Client: My target is PTS galactitol transporter subunit IIB from Chloroflexota: MYKVKIIVVCGSGVAMAMHAAFKLREALEKEKLYVHIDGTGNNELASRIGSYDMVVSNAQVTVKTDKPVFSAIPLITGVGEKELLAQIVAKVKEIQEAKNGAK

My starting design is an 86-residue minibinder: GPLFTKKQKRELRKLLRELVREHRRKVAAVPTMVEAEMLMIRMLKKAVRELRKRGMSEKQQEVFLAILAPHLSRVIGRKFDGIDNQ

Folding the sequences together gives this model.
């Protein structure tokens, strides 16, 4: 089973990214989706994004990418959180199915 | 149609300035980036309460918070840039 790799980016620092990552992991594990999640600062995203399938960020992502990008703000505020998590769950399942089918 | 009326834009611009000013004052009073980041979380949650009091829809709240967050983050970055937590 391919393990989807998610990078969580916070513009102000790693602590915000870790908070968002905790909420995200909790929600994904309730759906039985076991993923790799790392947190990072915005200044490191360009060098790291190639190793990940998906970005969740509380800042504008200026790196050019065709990978899915989601806002982290709903995970912090609770505003729009359920809809965001549903979208992320669906995308994780989609990526996982595509990667497993390629093998 | 536009997500915000002209009146709402004026009200939210004022709210944005008030929240950023309060955040700047509070961040100035704390010694660590971690404390400042916790203040930012509290300020984002305060913004949600203020938007709900003004009757903003969930979509309007999402858009305002996406605008507010970079402003709050910049205050922290300006104070703690070049400190060991960078």
């Amino acid at each position: 089973m391919y393990k989807v790799k998610i990078i969580v980016v916070c513009g102000s620092g790693v602590a915000m990214a870790m908070h968002a990552a905790f909420k995200l992991r909790e929600a994904l594990e309730k759906e039985k989706l076991y993923v790799h999640i790392d947190g990072t600062g915005n200044n490191e995203l360009a060098s790291r994004i190639g190793s990940y399938d998906m970005v969740v960020s509380n800042a504008q992502v200026t790196v050019k990418t065709d990978k899915p990008v989601f806002s982290a703000i709903p995970l912090i505020t609770g505003v729009g959180e359920k809809e965001l998590l549903a979208q992320i769950v669906a995308k994780v399942k989609e990526i996982q199915e595509a990667k497993n089918g390629a093998k | 149609g536009p997500l915000f009326t002209k009146k709402q834009k004026r009200e939210l611009r004022k709210l944005l300035r008030e929240l950023v000013r309060e955040h700047r004052r509070k961040v100035a009073a704390v010694p660590t980036m971690v404390e400042a980041e916790m203040l930012m979380i509290r300020m984002l949650k305060k913004a949600v309460r203020e938007l709900r009091k003004r009757g903003m829809s969930e979509k309007q709240q999402e858009v305002f918070l996406a605008i507010l967050a970079p402003h709050l983050s910049r205050v922290i970055g300006r104070k703690f840039d070049g400190i060991d937590n960078q």

Where do they meet?

Consultant: The binder's second and third helices cover the target's G11 to M16 stretch, which offers backbone hydrogen bonds, and a hydrophobic patch formed by target I73, I76, T77 and V79. Target N58 lies in a nearby loop. All structures and binding effects here are computed, not measured.

Client: How would E to K at position 62 and V to F at position 63 change the binder's engagement?

Consultant: Predicted engagement is about unchanged, so the starting design remains the current lead. K62 rests against target V79 and G80, which glutamate only grazes, but binder V48 loses target T77. Neither residue at position 63 makes lasting contact.

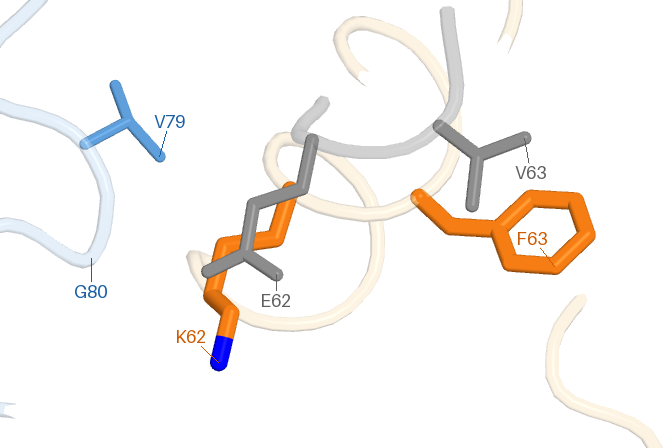
E to K at position 62 and V to F at position 63, with old side chains gray, new ones orange, and target V79 and G80 blue. Throughout, dashed lines are the polar contacts of just the one model drawn; the discussion ignores those that don't recur across predictions.

Client: Would A to N at position 69 and S to Q at position 73 help or hurt?

Consultant: They are predicted to help, and this mutant becomes the current lead. N69 keeps alanine's packing against target I73 and adds a hydrogen bond to the target's N58 backbone. Position 73 switches its backbone bond from target S12 to N58. Both amides seem suited to that loop, though neither is tested alone.

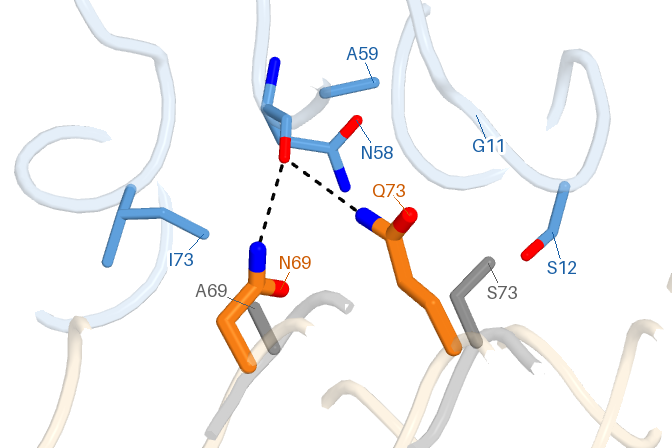
S to Q at position 73 and A to N at position 69, with target S12, N58 and I73.

Client: Do E to Y at positions 58 and 62 and N to Y at position 69 impair binding?

Consultant: Yes, predicted binding is severely impaired, with no reliable placement on the target. In the current lead, E58 and N69 bond to the backbone of target G80 and N58, respectively. The bulky rings may not fit.

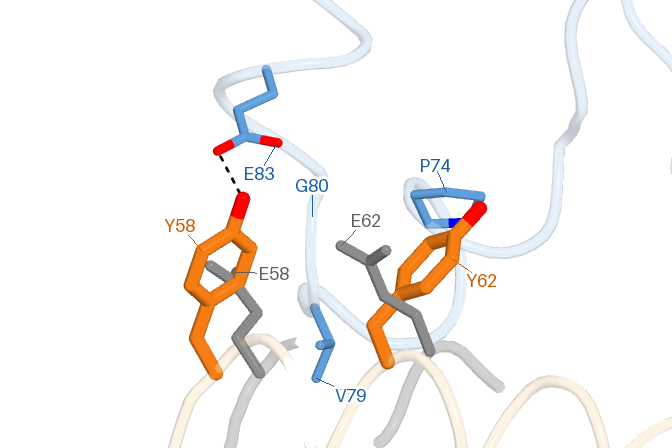
E to Y at positions 58 and 62, with target V79, G80 and E83.

Client: How would L to V at position 44, L to I at position 65 and N to I at position 69 change engagement?

Consultant: Modelled engagement weakens greatly, and the binder's placement is uncertain. Isoleucine cannot reproduce N69's side-chain hydrogen bond, and its branching may disturb the packing that L65 provides against target T77 and V79.

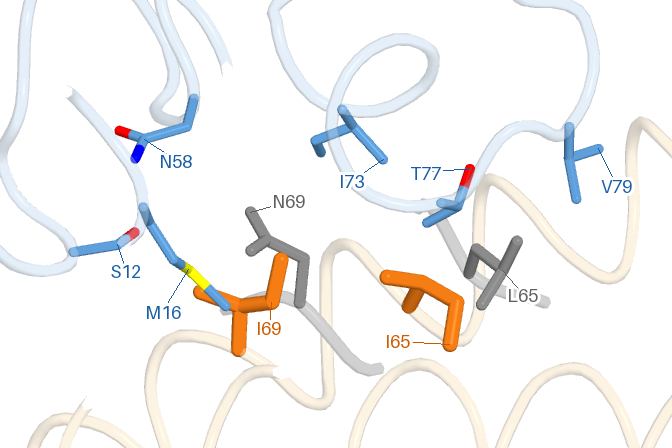
L to I at position 65 and N to I at position 69, with target N58, T77 and V79.

Client: Would M to S at position 33, L to N at position 44 and R to W at position 52 help or hurt?

Consultant: They are expected to hurt badly, and no dependable complex emerges. All three original residues only brush the target, so contacts explain little.

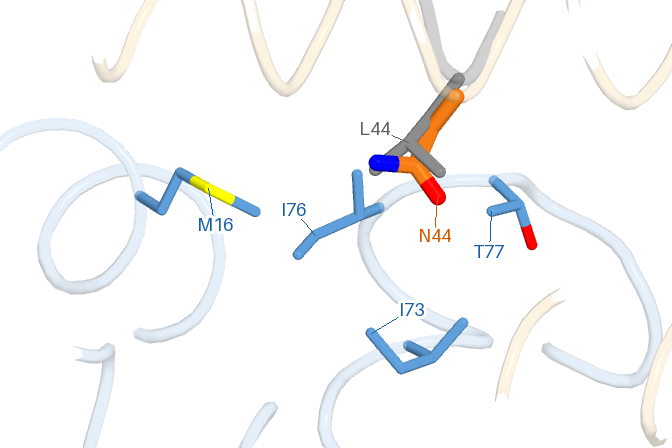
L to N at position 44, with target M16, I76 and T77.

Client: Do M to R at position 33, E to R at position 37, E to L at position 58 and E to D at position 62 impair binding?

Consultant: Yes, severely in the prediction, which finds no convincing arrangement. Binder E37 hydrogen-bonds to the backbone of target G13 and A15. Carboxylates suit backbone NH groups, so arginine probably cannot substitute, though the other mutations may contribute.

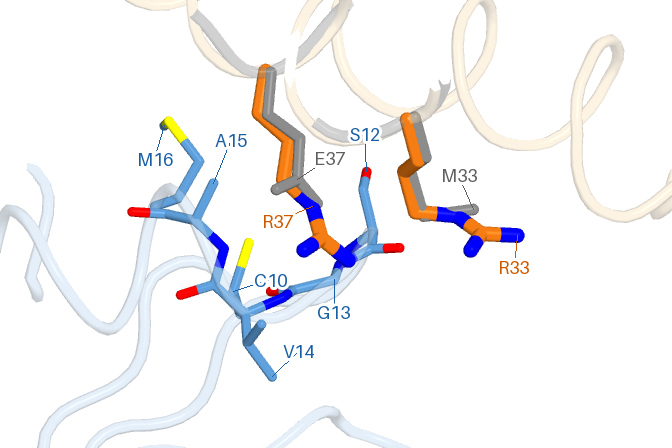
E to R at position 37 and M to R at position 33, overlaid on the earlier design's pose, with target S12, G13 and A15.

Client: How would E to M at position 37, I to V at position 41 and K to I at position 45 change engagement?

Consultant: Predicted engagement falls sharply, leaving the docking unresolved. Methionine lacks E37's hydrogen-bonding oxygens, and valine may reach target M16 and I76 less well than isoleucine.

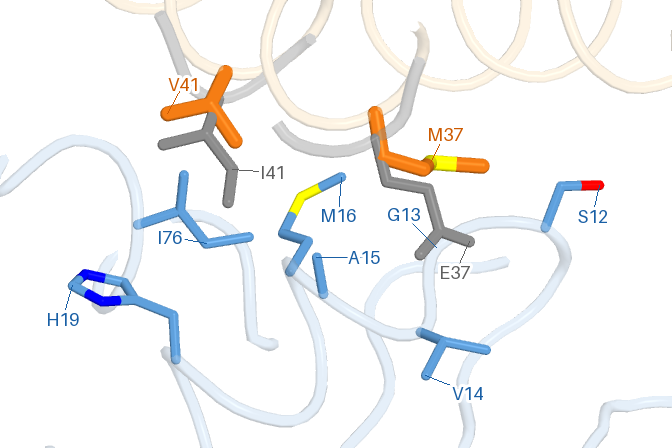
E to M at position 37 and I to V at position 41, with target G13, A15, M16 and I76.

Client: Would E to D at position 37, L to N at position 44, N to S at position 69 and D to T at position 84 help or hurt?

Consultant: They hurt computed binding greatly, and the new contacts are uncertain. Aspartate and serine remain polar but may be too short for the backbone bonds that binder E37 and N69 make.

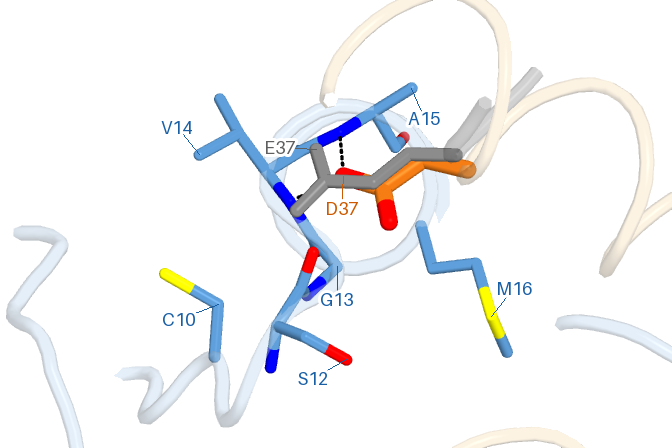
E to D at position 37, with target G13, A15 and M16.

Client: Do M to Q at position 33, D to L at position 81 and N to D at position 85 impair binding?

Consultant: No, predicted binding improves greatly, making this the current lead. Q33 bonds to the backbone of target S12, which methionine only skims. L81 brushes target G11, while position 85 stays uninvolved. Binder V34 and Q73 gain packing against target A15 and G11, respectively, and E37 adds a bond to the target's M16 backbone. Together, these suggest a snugger fit around the loop.

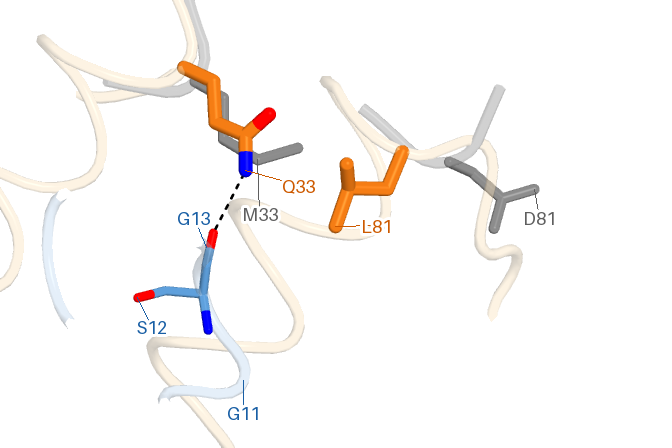
M to Q at position 33 and D to L at position 81, with target G11, S12 and G13.

Client: How would L to A at position 39, M to S at position 40 and G to L at position 77 change engagement?

Consultant: Modelled engagement weakens. Serine loses M40's packing against target M16. L77 gains contact with target S12, but binder Q73 also moves its hydrogen bonds there from target N58, apparently a poor trade.

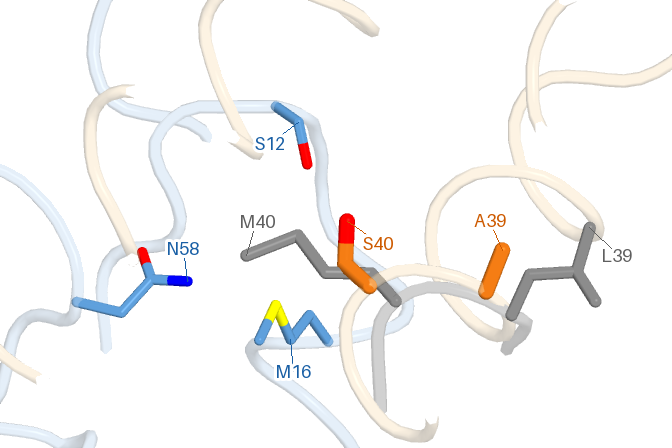
M to S at position 40 and L to A at position 39, with target S12, M16 and N58.

Client: Would M to S at position 40 with R to K at position 52 help or hurt?

Consultant: The pair is predicted to hurt badly. Position 40 again loses target M16, position 52 loses its light touch on target V79, and binder E37 loses its bond to target G13. Methionine's bulk may support neighboring contacts.

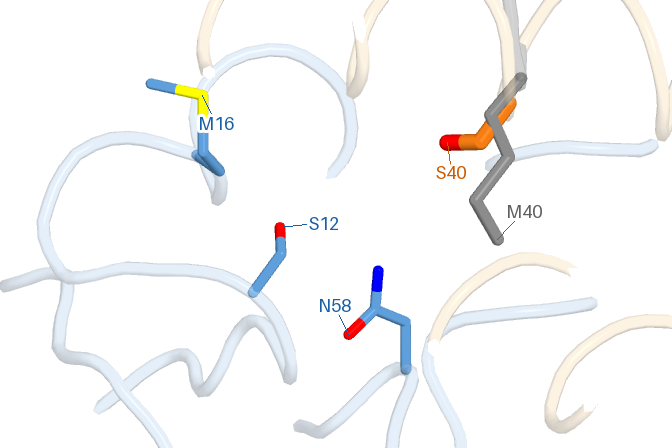
M to S at position 40, with target S12, M16 and N58.

Client: Do A to V at position 66 and I to R at position 76 impair binding?

Consultant: Yes, expected binding is far weaker. Position 66 still grazes target I73, while position 76 loses a faint contact with target S12. Those small differences explain little, although binder V34 and Q73 also lose packing.

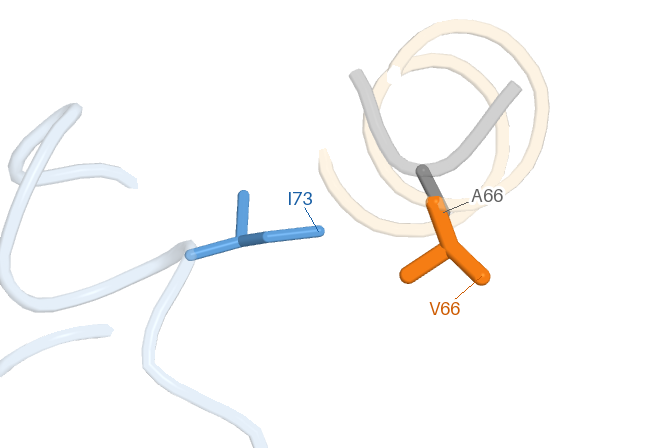
A to V at position 66, with target I73.

Client: How would M to Q at position 40 and E to F at position 62 change engagement?

Consultant: Predicted engagement drops steeply. Q40 retains target M16 and bonds to target S12, while F62 settles against target P74. However, binder E37 loses its bond to target M16, and binder V34 and Q73 lose packing. The new contacts apparently cannot compensate.

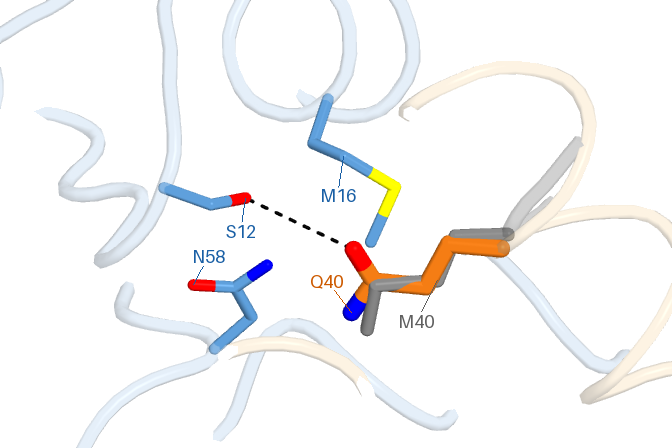
M to Q at position 40, with target S12, M16 and N58.

Client: Would Q to N at position 33, E to I at position 58 and L to M at position 65 help or hurt?

Consultant: They hurt modelled binding greatly. N33 keeps the bond to target S12, but I58 cannot bond to target G80, and M65 holds target T77 while losing V79. That edge of the interface probably loosens.

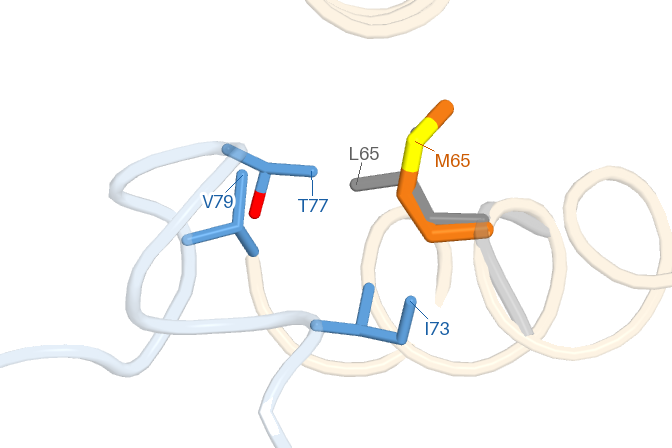
L to M at position 65, with target I73, T77 and V79.

Client: Do H to F at position 23, M to A at position 40 and N to A at position 69 impair binding?

Consultant: Yes, the predicted loss is large. A40 scarcely reaches target M16, and A69 keeps target I73 but forfeits the bonds to target N58. Position 23 stays off the interface.

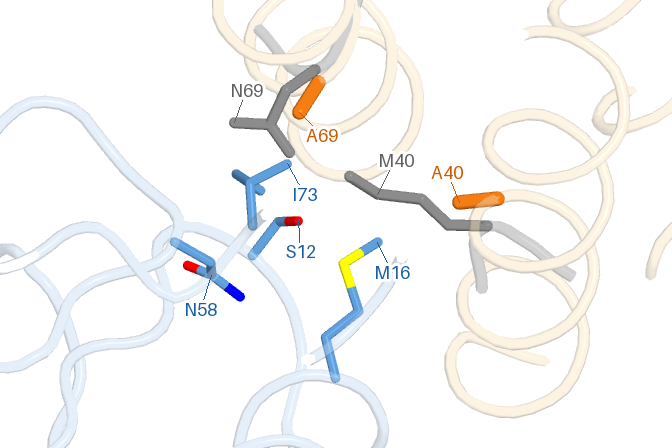
N to A at position 69 and M to A at position 40, with target M16, N58 and I73.

Client: How would Q to R at position 33, N to A at position 69 and Q to N at position 73 change engagement?

Consultant: Computed engagement is much weaker. R33 and N73 preserve backbone bonds to target S12 and N58, respectively, so suspicion falls on position 69's missing amide. Binder V34 also loses target A15.

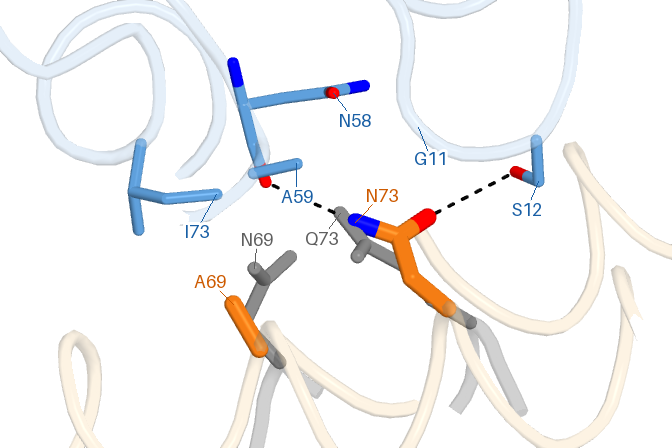
Q to N at position 73 and N to A at position 69, with target S12, N58 and I73.

Client: Would S to K at position 57, N to T at position 69 and Q to I at position 73 help or hurt?

Consultant: They are expected to hurt severely. T69 and I73 preserve the binder's packing, but both lose the hydrogen bonds to target N58, while position 57 makes no lasting contact. Packing alone seems insufficient here.

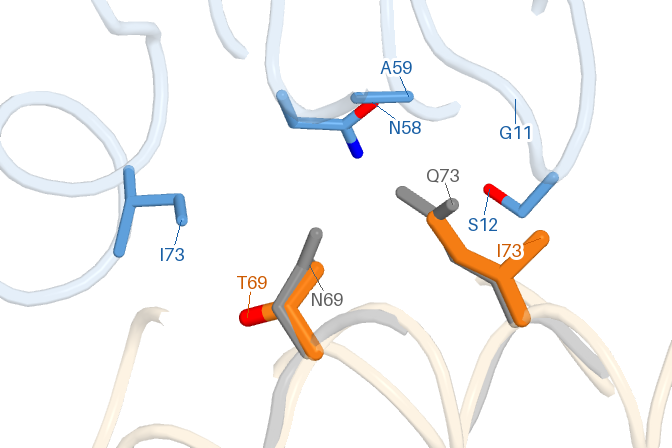
Q to I at position 73 and N to T at position 69, with target G11, S12, N58 and I73.

Client: Do I to K at position 41, Q to M at position 61, P to D at position 70 and G to L at position 77 impair binding?

Consultant: No, predicted binding improves, and this mutant becomes the current lead. K41 keeps target M16 and H19 but loses target I76. M61 packs against target V79, which glutamine only brushes, and L77 grazes target G11. Binder E37 gains a bond to target S12. D70 makes no lasting contact, but replacing proline and glycine may steady the helix. No single mutation can be credited.

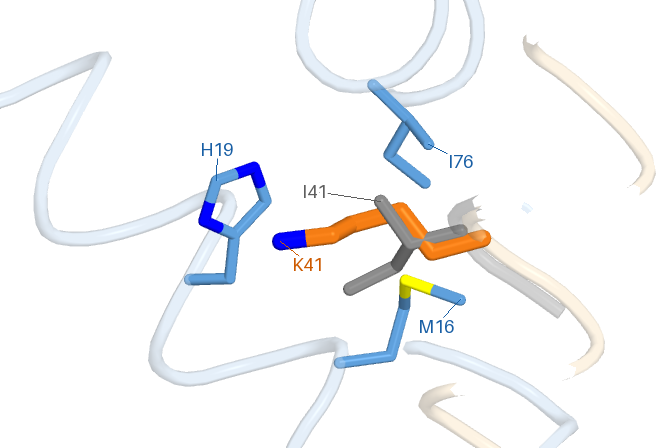
I to K at position 41, with target M16, H19 and I76.

Client: Which design is best overall?

Consultant: That mutant, which has a confidently modelled interface and is predicted to far outperform the start: GPLFTKKQKRELRKLLRELVREHRRKVAAVPTQVEAEMLMKRMLKKAVRELRKRGMSEKQMEVFLAILNDHLQRVILRKFLGIDDQ

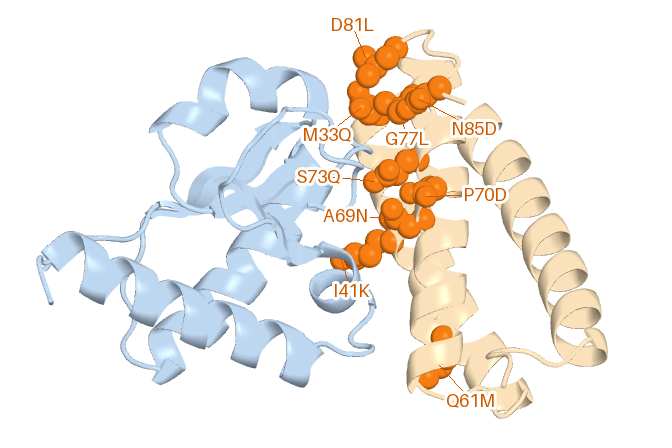
The final complex, with the target pale blue, the binder pale orange and side chains that differ from the start as orange spheres.

Client: What does this target want from a binder?

Consultant: The predictions favor polar side chains that reach its backbone: glutamate at binder position 37 for target G13, A15 and M16, glutamine at 33 for target S12, and asparagine at 69 with glutamine at 73 for target N58. Around these, they favor nonpolar packing, with V34 against target A15, M40 and the long chain of K41 against target M16, and V48, M61 and L65 against target V79.

They disfavor mutants that shorten or reverse the acid at position 37, replace methionine at 40, or drop the amides at 69 and 73, even where packing survives. Because the mutations come in groups, each preference remains an inference.